# Shaping a nanobody against Type-1A pilin

The target was Type-1A pilin from Hafnia, a subunit of hair-like bacterial surface fibres.

Target sequence (possibly one domain of the protein): MSLNKSVLCLALSLAAFSQCSMAKDGTINFTGSIVESPCVVSRDTQYQDVNLGEVQSSTFVQAKDTSAFKDFNIDLEECNTTTLKNANVTFRGTSDDIDTDLLAVGGEAGAAKGVGIEITDQSGAIVSMNKASSDMSLVNGQNILYFKARYKATKVPVVSGHANAQADFQIAYK

Starting binder, a 113-residue nanobody: QVQLVESGGGLVQPGRSLRLSCAASGYTDSIGLMAWYRQAPGKQRELVASIISDDKRKYADSVKGRFTISRDNGKNTVYLQMNSLKPEDTAVYYCNVLNRDYWGQGTQVTVSS

In silico complex, binder last:
């Protein structure tokens, strides 16, 4: 009549086992952010035409010869620079086959050949197609992102014709 | 290098006028964008007015109809005519021409009775 003490030791071992089953089997890390646009692109500059003018083909004597610059800008409104204080711009479009920094012109019958469109920032630094520009500092409220555009010869003699192109733009804030 | 010299600030009564000037030197080419900014005490710098090479002008809403930006086409000089001045126009005024990281000492405008 002294076998009842053995049952008590087994009950204590079962309680210790239940704590081990609470260990985690793995970790999932969720990352991300919720953002608002720091600025509003003004309607007047969101969709715009830039007239590069009529340029004589004789202006282009050798490759890399250029026309005069024409200004254009992207106006930002209601900027909040509490968190994000800089912007850059990517111009997206078809690159010239010879000089991939340039926006391709033409593609239709009667189009000019041997030129592309060069975009620069205010300092004259090239803004390559499909690549981000240098960062531009923002202030609260209104900002002006200023660019210049011109024709640039890729091959001579340049063939005269219409020299039209289209690009989209995307602004990154940082 | 590039030099920006602002002038024409001062102490004036509300409702009066001032004309600011900015001379830019150290450039070999004509300047495309010229602009006026201001910074009031304890506030961040803000754009006041801008003018580009084809004389297209833009103004902050707070100054529209009261301020006029202009430039001398033969000189790299920009002007800001400030009419109907208000106490809230009190600030240091800066011009900027090409690089937003180049800031002069500015010119103080104080509007008070």
């Amino acid at each position: 009549m002294s076998l009842n003490k053995s049952v008590l030791c087994l009950a204590l071992s079962l309680a210790a086992f239940s704590q081990c089953s609470m260990a985690k089997d793995g970790t999932i890390n969720f990352t991300g952010s919720i953002v608002e646009s720091p600025c509003v692109v003004s309607r007047d500059t969101q969709y715009q035409d830039v007239n590069l003018g009529e340029v004589q083909s004789s202006t282009f004597v050798q490759a890399k010869d250029t026309s005069a610059f024409k200004d254009f800008n992207i106006d930002l409104e209601e900027c909040n620079t509490t968190t994000l204080k800089n912007a850059n711009v990517t111009f997206r479009g078809t690159s010239d086959d010879i000089d991939t920094d340039l926006l391709a012109v033409g593609g239709e019958a009667g189009a000019a050949k041997g030129v592309g469109i060069e975009i620069t920032d205010q300092s004259g630094a090239i803004v390559s197609m499909n690549k981000a520009s240098s960062d531009m500092s923002l202030v609260n409220g209104q900002n002006i992102l200023y660019f210049k555009a011109r024709y640039k010869a890729t091959k001579v003699p340049v063939v005269s014709g219409h020299a039209n192109a289209q690009a989209d733009f995307q602004i990154a804030y940082k | 290098q590039v030099q920006l010299v602002e002038s024409g600030g001062g102490l004036v009564q509300p409702g009066r006028s001032l004309r600011l000037s900015c001379a830019a030197s150290g450039y070999t080419d004509s300047i495309g964008l010229m602009a006026w900014y201001r910074q009031a005490p304890g506030k961040q710098r803000e754009l006041v007015a801008s003018i580009i090479s084809d004389d297209k002008r833009k103004y902050a809403d707070s100054v529209k109809g009261r301020f006029t930006i202009s430039r001398d086409n033969g000189k790299n000089t920009v002007y800001l005519q400030m009419n109907s001045l208000k106490p809230e126009d009190t600030a240091v005024y800066y011009c900027n021409v090409l690089n937003r990281d180049y800031w002069g000492q500015g010119t103080q405008v104080t509007v008070s009775s």

Numbering is sequential along each chain and follows no antibody scheme. The site combined target strands (D71, N73, D75, I144 to Y146) with target loops (including Q122, S123 and M136 to N140).

All structures and changes in binding described here were computed, and none was measured. Each variant was made from, and compared with, the best design so far, called the template.

## 1. G32S/L98V/D101N

In the starting binder, G32 of CDR1 grazed the target's D71 and Y146. In CDR3, L98 packed against the target's Q122 and hydrogen-bonded to it through the backbone, while D101 brushed its S137.

The variant was predicted to bind more weakly. It had no reliable modelled placement, and no single substitution could be blamed.

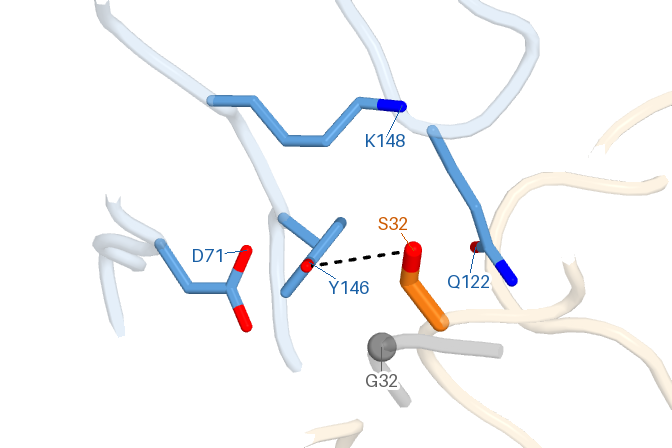
G32S is shown near target D71, Q122, Y146 and K148, with the old side chain gray, the new one orange and target residues blue. These views use one predicted model apiece and draw its polar contacts as dashes; some don't hold up in repeat predictions, and the text doesn't count them.

## 2. R100T

R100, in CDR3, donated a hydrogen bond to the backbone of the target's S137.

Predicted binding was essentially unchanged, so the template stayed. Threonine only skimmed the target's Q122, but binder D101 now bonded to target S137. Other contacts came and went, perhaps offsetting one another, and arginine appeared dispensable here.

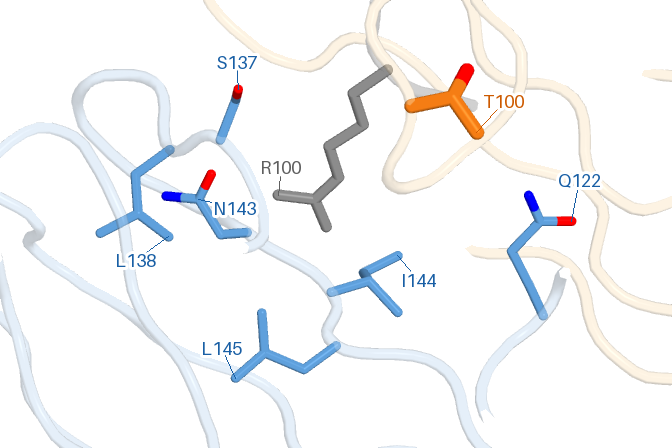
R100T is shown with target Q122, S137, L138 and N143 to L145.

## 3. L33E

L33, in CDR1, rested against the target's I144 and Y146.

With glutamate, the binder was predicted to bind more weakly, and no trustworthy pose emerged. Pressing a charge onto this hydrophobic patch probably cost hydration without supplying a partner.

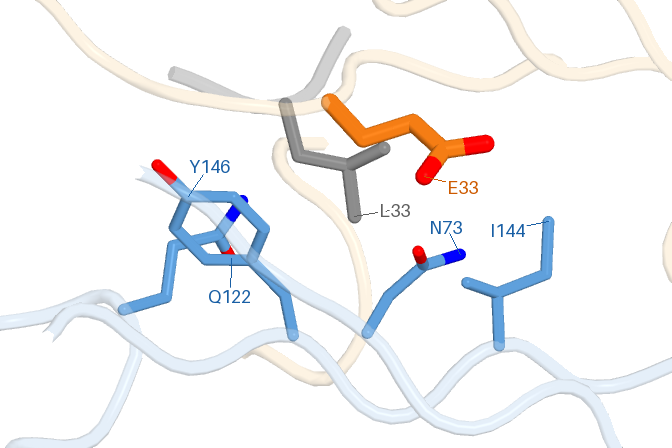
L33E is shown with target N73, Q122, I144 and Y146.

## 4. G32P

This substitution returned to CDR1's G32, at the fringe of the target's D71 and Y146.

Weaker binding was predicted, with an uncertain pose. Such light contacts explained little, though proline may have denied the loop a backbone shape that glycine allowed.

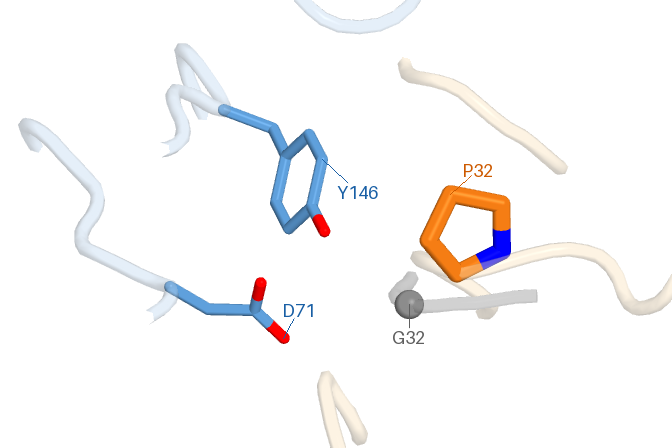
G32P is shown beside target D71 and Y146.

## 5. I52F

I52, in CDR2, packed against the target's Y146.

The variant was predicted to bind more tightly and became the template. Phenylalanine kept that contact and also reached the target's N73 and I144, suggesting that a broad ring covered the strands better than a short, branched chain. CDR3 shifted too, with L98 packing on target I144 instead of Q122 and N99 bonding to target S137.

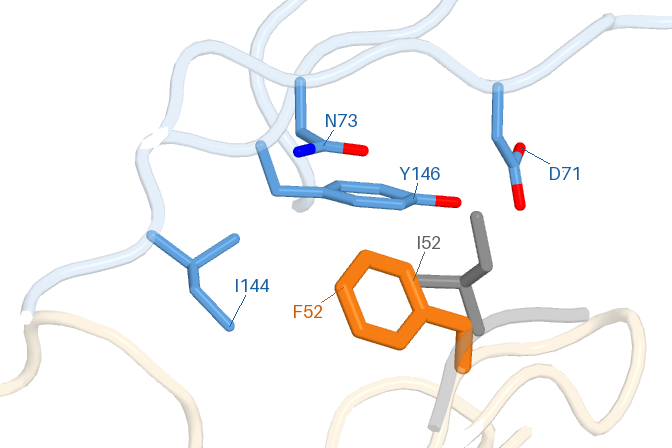
I52F is shown with target D71, N73, I144 and Y146.

## 6. K56R

K56, in CDR2, made only glancing contact with the target's N73.

Predicted binding stayed about level, and lysine was retained. Arginine approached the target's D71 and N73 but formed no salt bridge, which probably left it little to add.

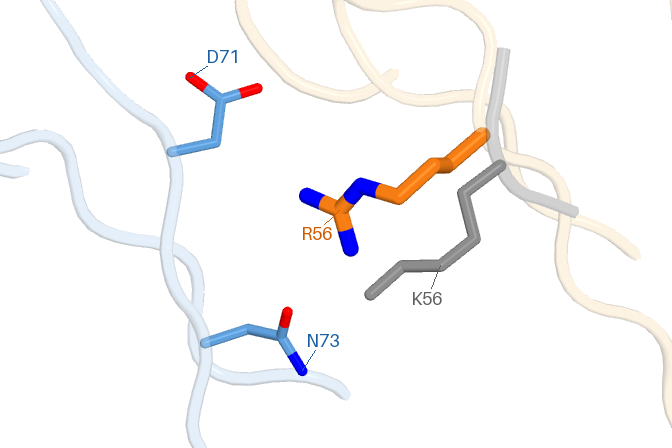
K56R is shown near target D71 and N73.

## 7. L33G/F52L/V97G

Binder L33 now lay against the target's Q122 and Y146, and F52 covered its N73, I144 and Y146. V97, in CDR3, grazed target Q122.

This combination was predicted to bind more weakly and could not be placed with confidence. Every substitution removed hydrophobic bulk, so lost packing was a plausible shared cause.

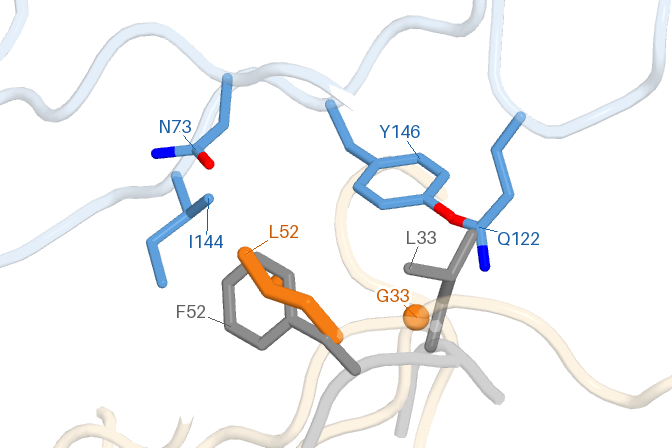
F52L and L33G are shown with target N73, Q122, I144 and Y146.

## 8. S53K/K58H/N99W

In CDR2, S53 hydrogen-bonded to the target's D71, and K58 formed a salt bridge with its D75. N99, in CDR3, packed on target M136 and bonded to the backbone of target S137 and I144.

The prediction was for much weaker binding, with no dependable pose. Histidine is mostly uncharged, lysine far longer than serine and tryptophan bulky, so any of them could have disrupted these polar contacts.

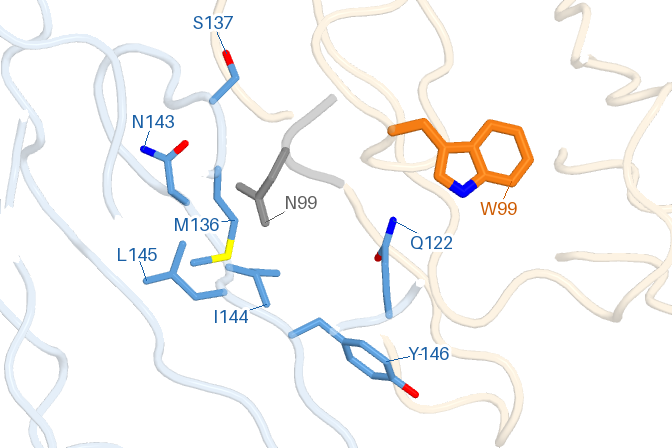
N99W, laid onto the template's pose, is shown with target Q122, M136, S137 and N143 to Y146.

## 9. N99R

Here N99 alone was replaced, where it sat between the target's M136 and the backbone of S137 and I144.

The variant was predicted to bind far more weakly and lacked a convincing pose. Arginine can donate hydrogen bonds, but was probably too long for the space that asparagine occupied.

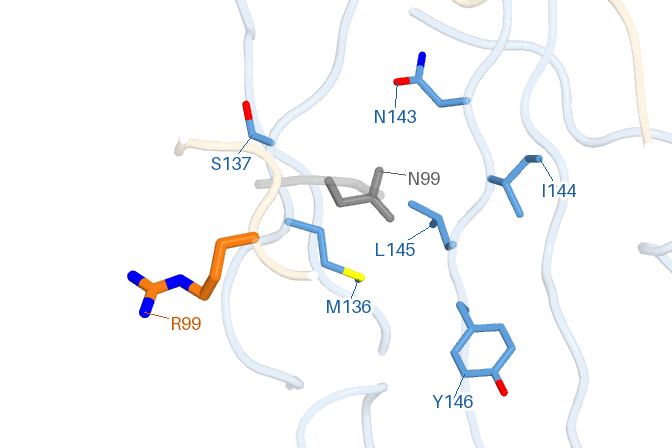
N99R, laid onto the template's pose, is shown with target M136, S137 and N143 to Y146.

## 10. S30D/L98V/R100L

S30, in CDR1, had no lasting contact with the target. Binder L98 bonded through its backbone to target Q122 and packed on I144, while R100 now only brushed target S137.

The variant was predicted to bind much more tightly, and all three substitutions entered the template. D30 stayed clear of the target, V98 preserved leucine's contacts, and L100 packed against the target's Q122 and S123. Binder Y27 and L33 also gained hydrogen bonds to target Q122, although some contacts elsewhere lapsed. A closer fit around that loop may explain the gain, but no substitution was tested alone.

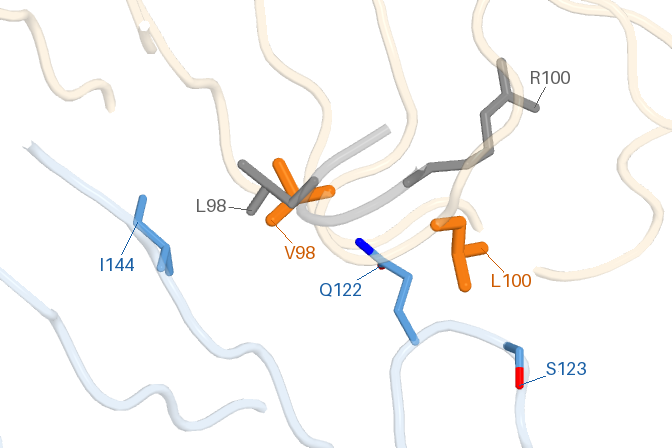
L98V and R100L are shown with target Q122, S123 and I144.

## 11. D55G

D55, in CDR2, made no steady contact with the target.

The predicted binding hardly moved, and the template was kept. Glycine made no contact either, consistent with a position outside the interface.

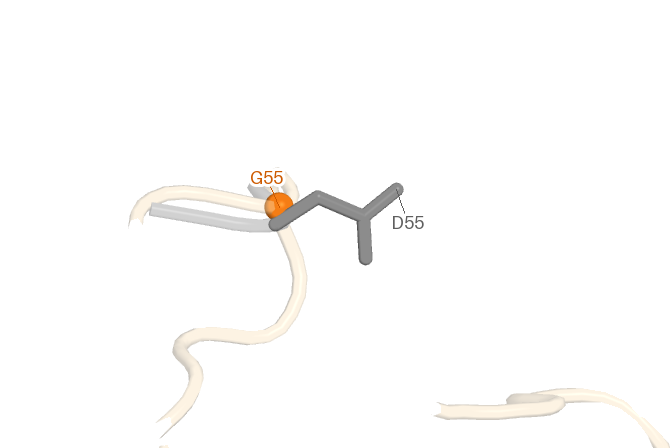
D55G is shown, with no target residue close enough to draw.

## 12. K56R

In the current template, CDR2's K56 had no persistent partner on the target.

Tighter binding was predicted, and R56 was carried forward. Arginine formed a salt bridge with the target's D71, while binder Y27 lost its bond to target Q122. The same substitution had been neutral in variant 6, so the intervening changes may have brought the acid within reach of arginine's broad charged tip.

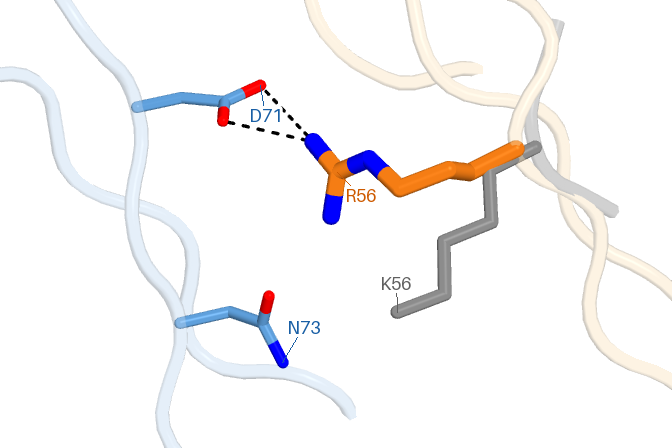
K56R is shown with target D71 and N73.

## 13. F52V

The binder's F52 lay across the target's N73 and Y146.

With valine, the binder was predicted to bind far more weakly. The smaller side chain merely grazed target D71 and Y146. Like the original isoleucine, it apparently could not span the surface that the ring covered.

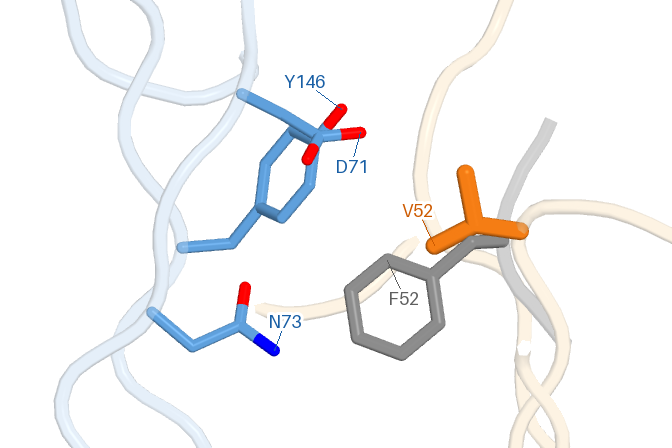
F52V is shown with target D71, N73 and Y146.

## 14. Y27F/G32P/F52M

In CDR1, Y27 lightly touched the target's Q122, and G32 its Q122 and Y146. Binder F52 packed on target N73 and Y146.

Much weaker binding was predicted, and the pose was unresolved. Proline at 32 and loss of the ring at 52 were both suspects, given earlier variants, but their effects could not be separated.

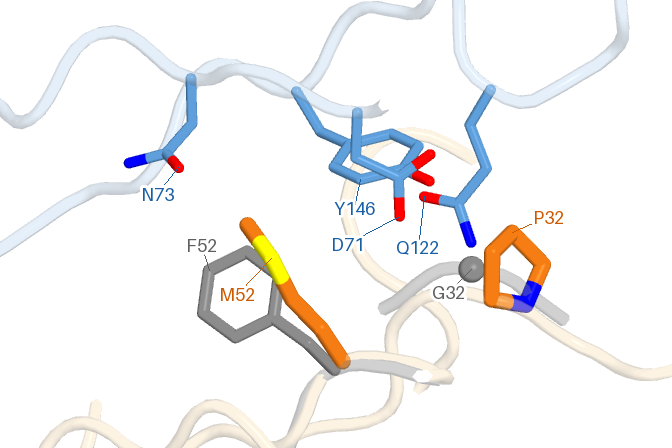
F52M and G32P are shown with target D71, N73, Q122 and Y146.

## 15. L100E

L100, in CDR3, nestled against the target's Q122 and S123.

This variant was predicted to bind much more weakly. Glutamate gave up that packing and only skimmed target S137, while framework R45 lost its hold on the target's V139 and N140. A nonpolar side chain here seemed to help seat the binder well beyond its own contacts.

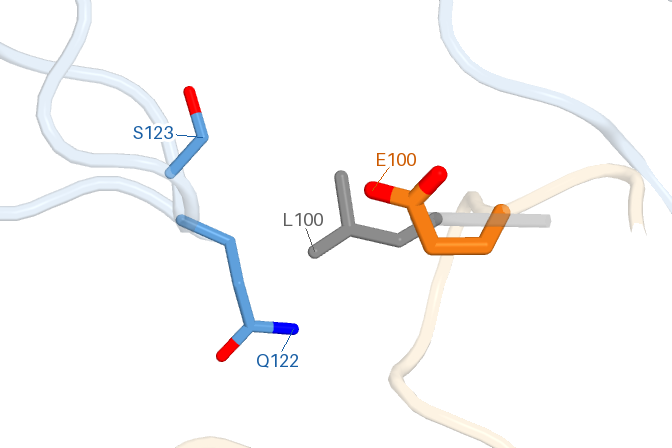
L100E is shown with target Q122 and S123.

## 16. F52L/N99Q/L100R

Binder F52 rested on the target's N73 and Y146, and L100 on its Q122 and S123. N99 packed against target M136 and bonded to the backbone of I144 and Y146.

Binding was predicted to be far weaker, without a credible pose. Losing the ring, lengthening the amide and restoring a charge at 100 could each have contributed.

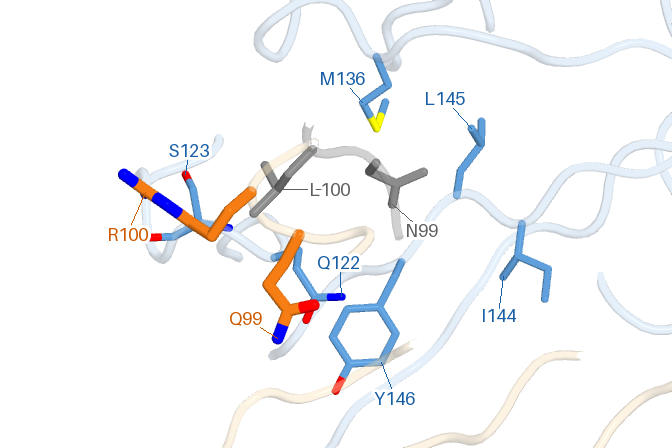
N99Q and L100R, laid onto the template's pose, are shown with target Q122, S123, M136 and I144 to Y146.

## 17. N99D

This substitution put an acid in place of the binder's N99, which met the target's M136 and the backbone of I144 and Y146.

The variant was predicted to bind far more weakly. D99 held no steady contact, and neighbouring V98 and L100 lost packing, despite some new CDR2 contacts. Aspartate matches asparagine in size but lacks its side-chain hydrogen-bond donor, so it was probably unable to satisfy the target's backbone carbonyls.

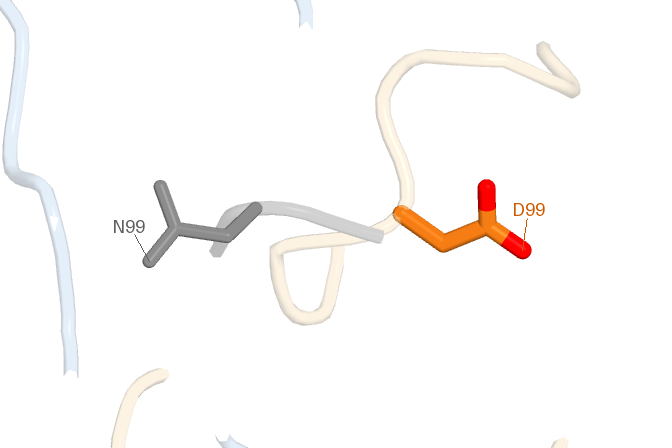
N99D is shown with the earlier binder laid onto the new pose and no target residue close enough to draw.

## What this target wants from a binder

The best design was variant 12, carrying S30D/I52F/K56R/L98V/R100L. It had a confidently modelled interface and was predicted to bind much more tightly than the starting nanobody.

Final sequence: QVQLVESGGGLVQPGRSLRLSCAASGYTDDIGLMAWYRQAPGKQRELVASIFSDDRRKYADSVKGRFTISRDNGKNTVYLQMNSLKPEDTAVYYCNVVNLDYWGQGTQVTVSS

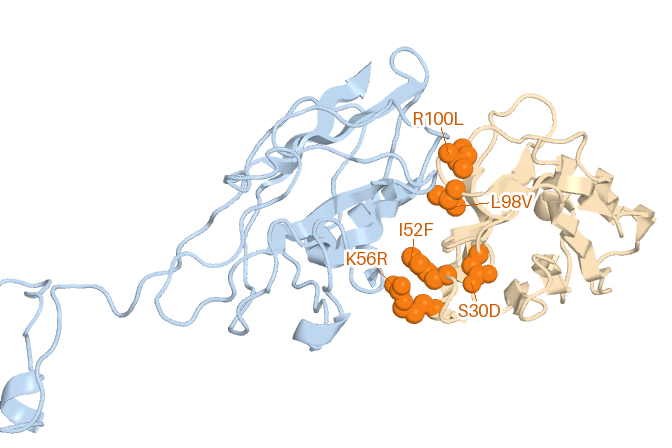
The final complex is shown with the target pale blue, the binder pale orange and side chains that differ from the start as orange spheres.

On the strands, the predictions favored hydrophobic cover for the target's I144 and Y146, supplied by binder L33, V98 and an aromatic ring at 52. Positive side chains sat alongside, with R56 pairing with target D71 and K58 with target D75, although K58 was never tested alone.

In CDR3, they favored asparagine at 99, a compact, neutral donor to the target's backbone, and leucine at 100 against target Q122 and S123. Framework Y37, Q44, R45 and L47 extended the modelled interface, mainly over target V139 to I144, but were never varied.

The predictions argued against acids at binder positions 33, 99 and 100, a longer side chain at 99, a small one at 52, and proline at 32.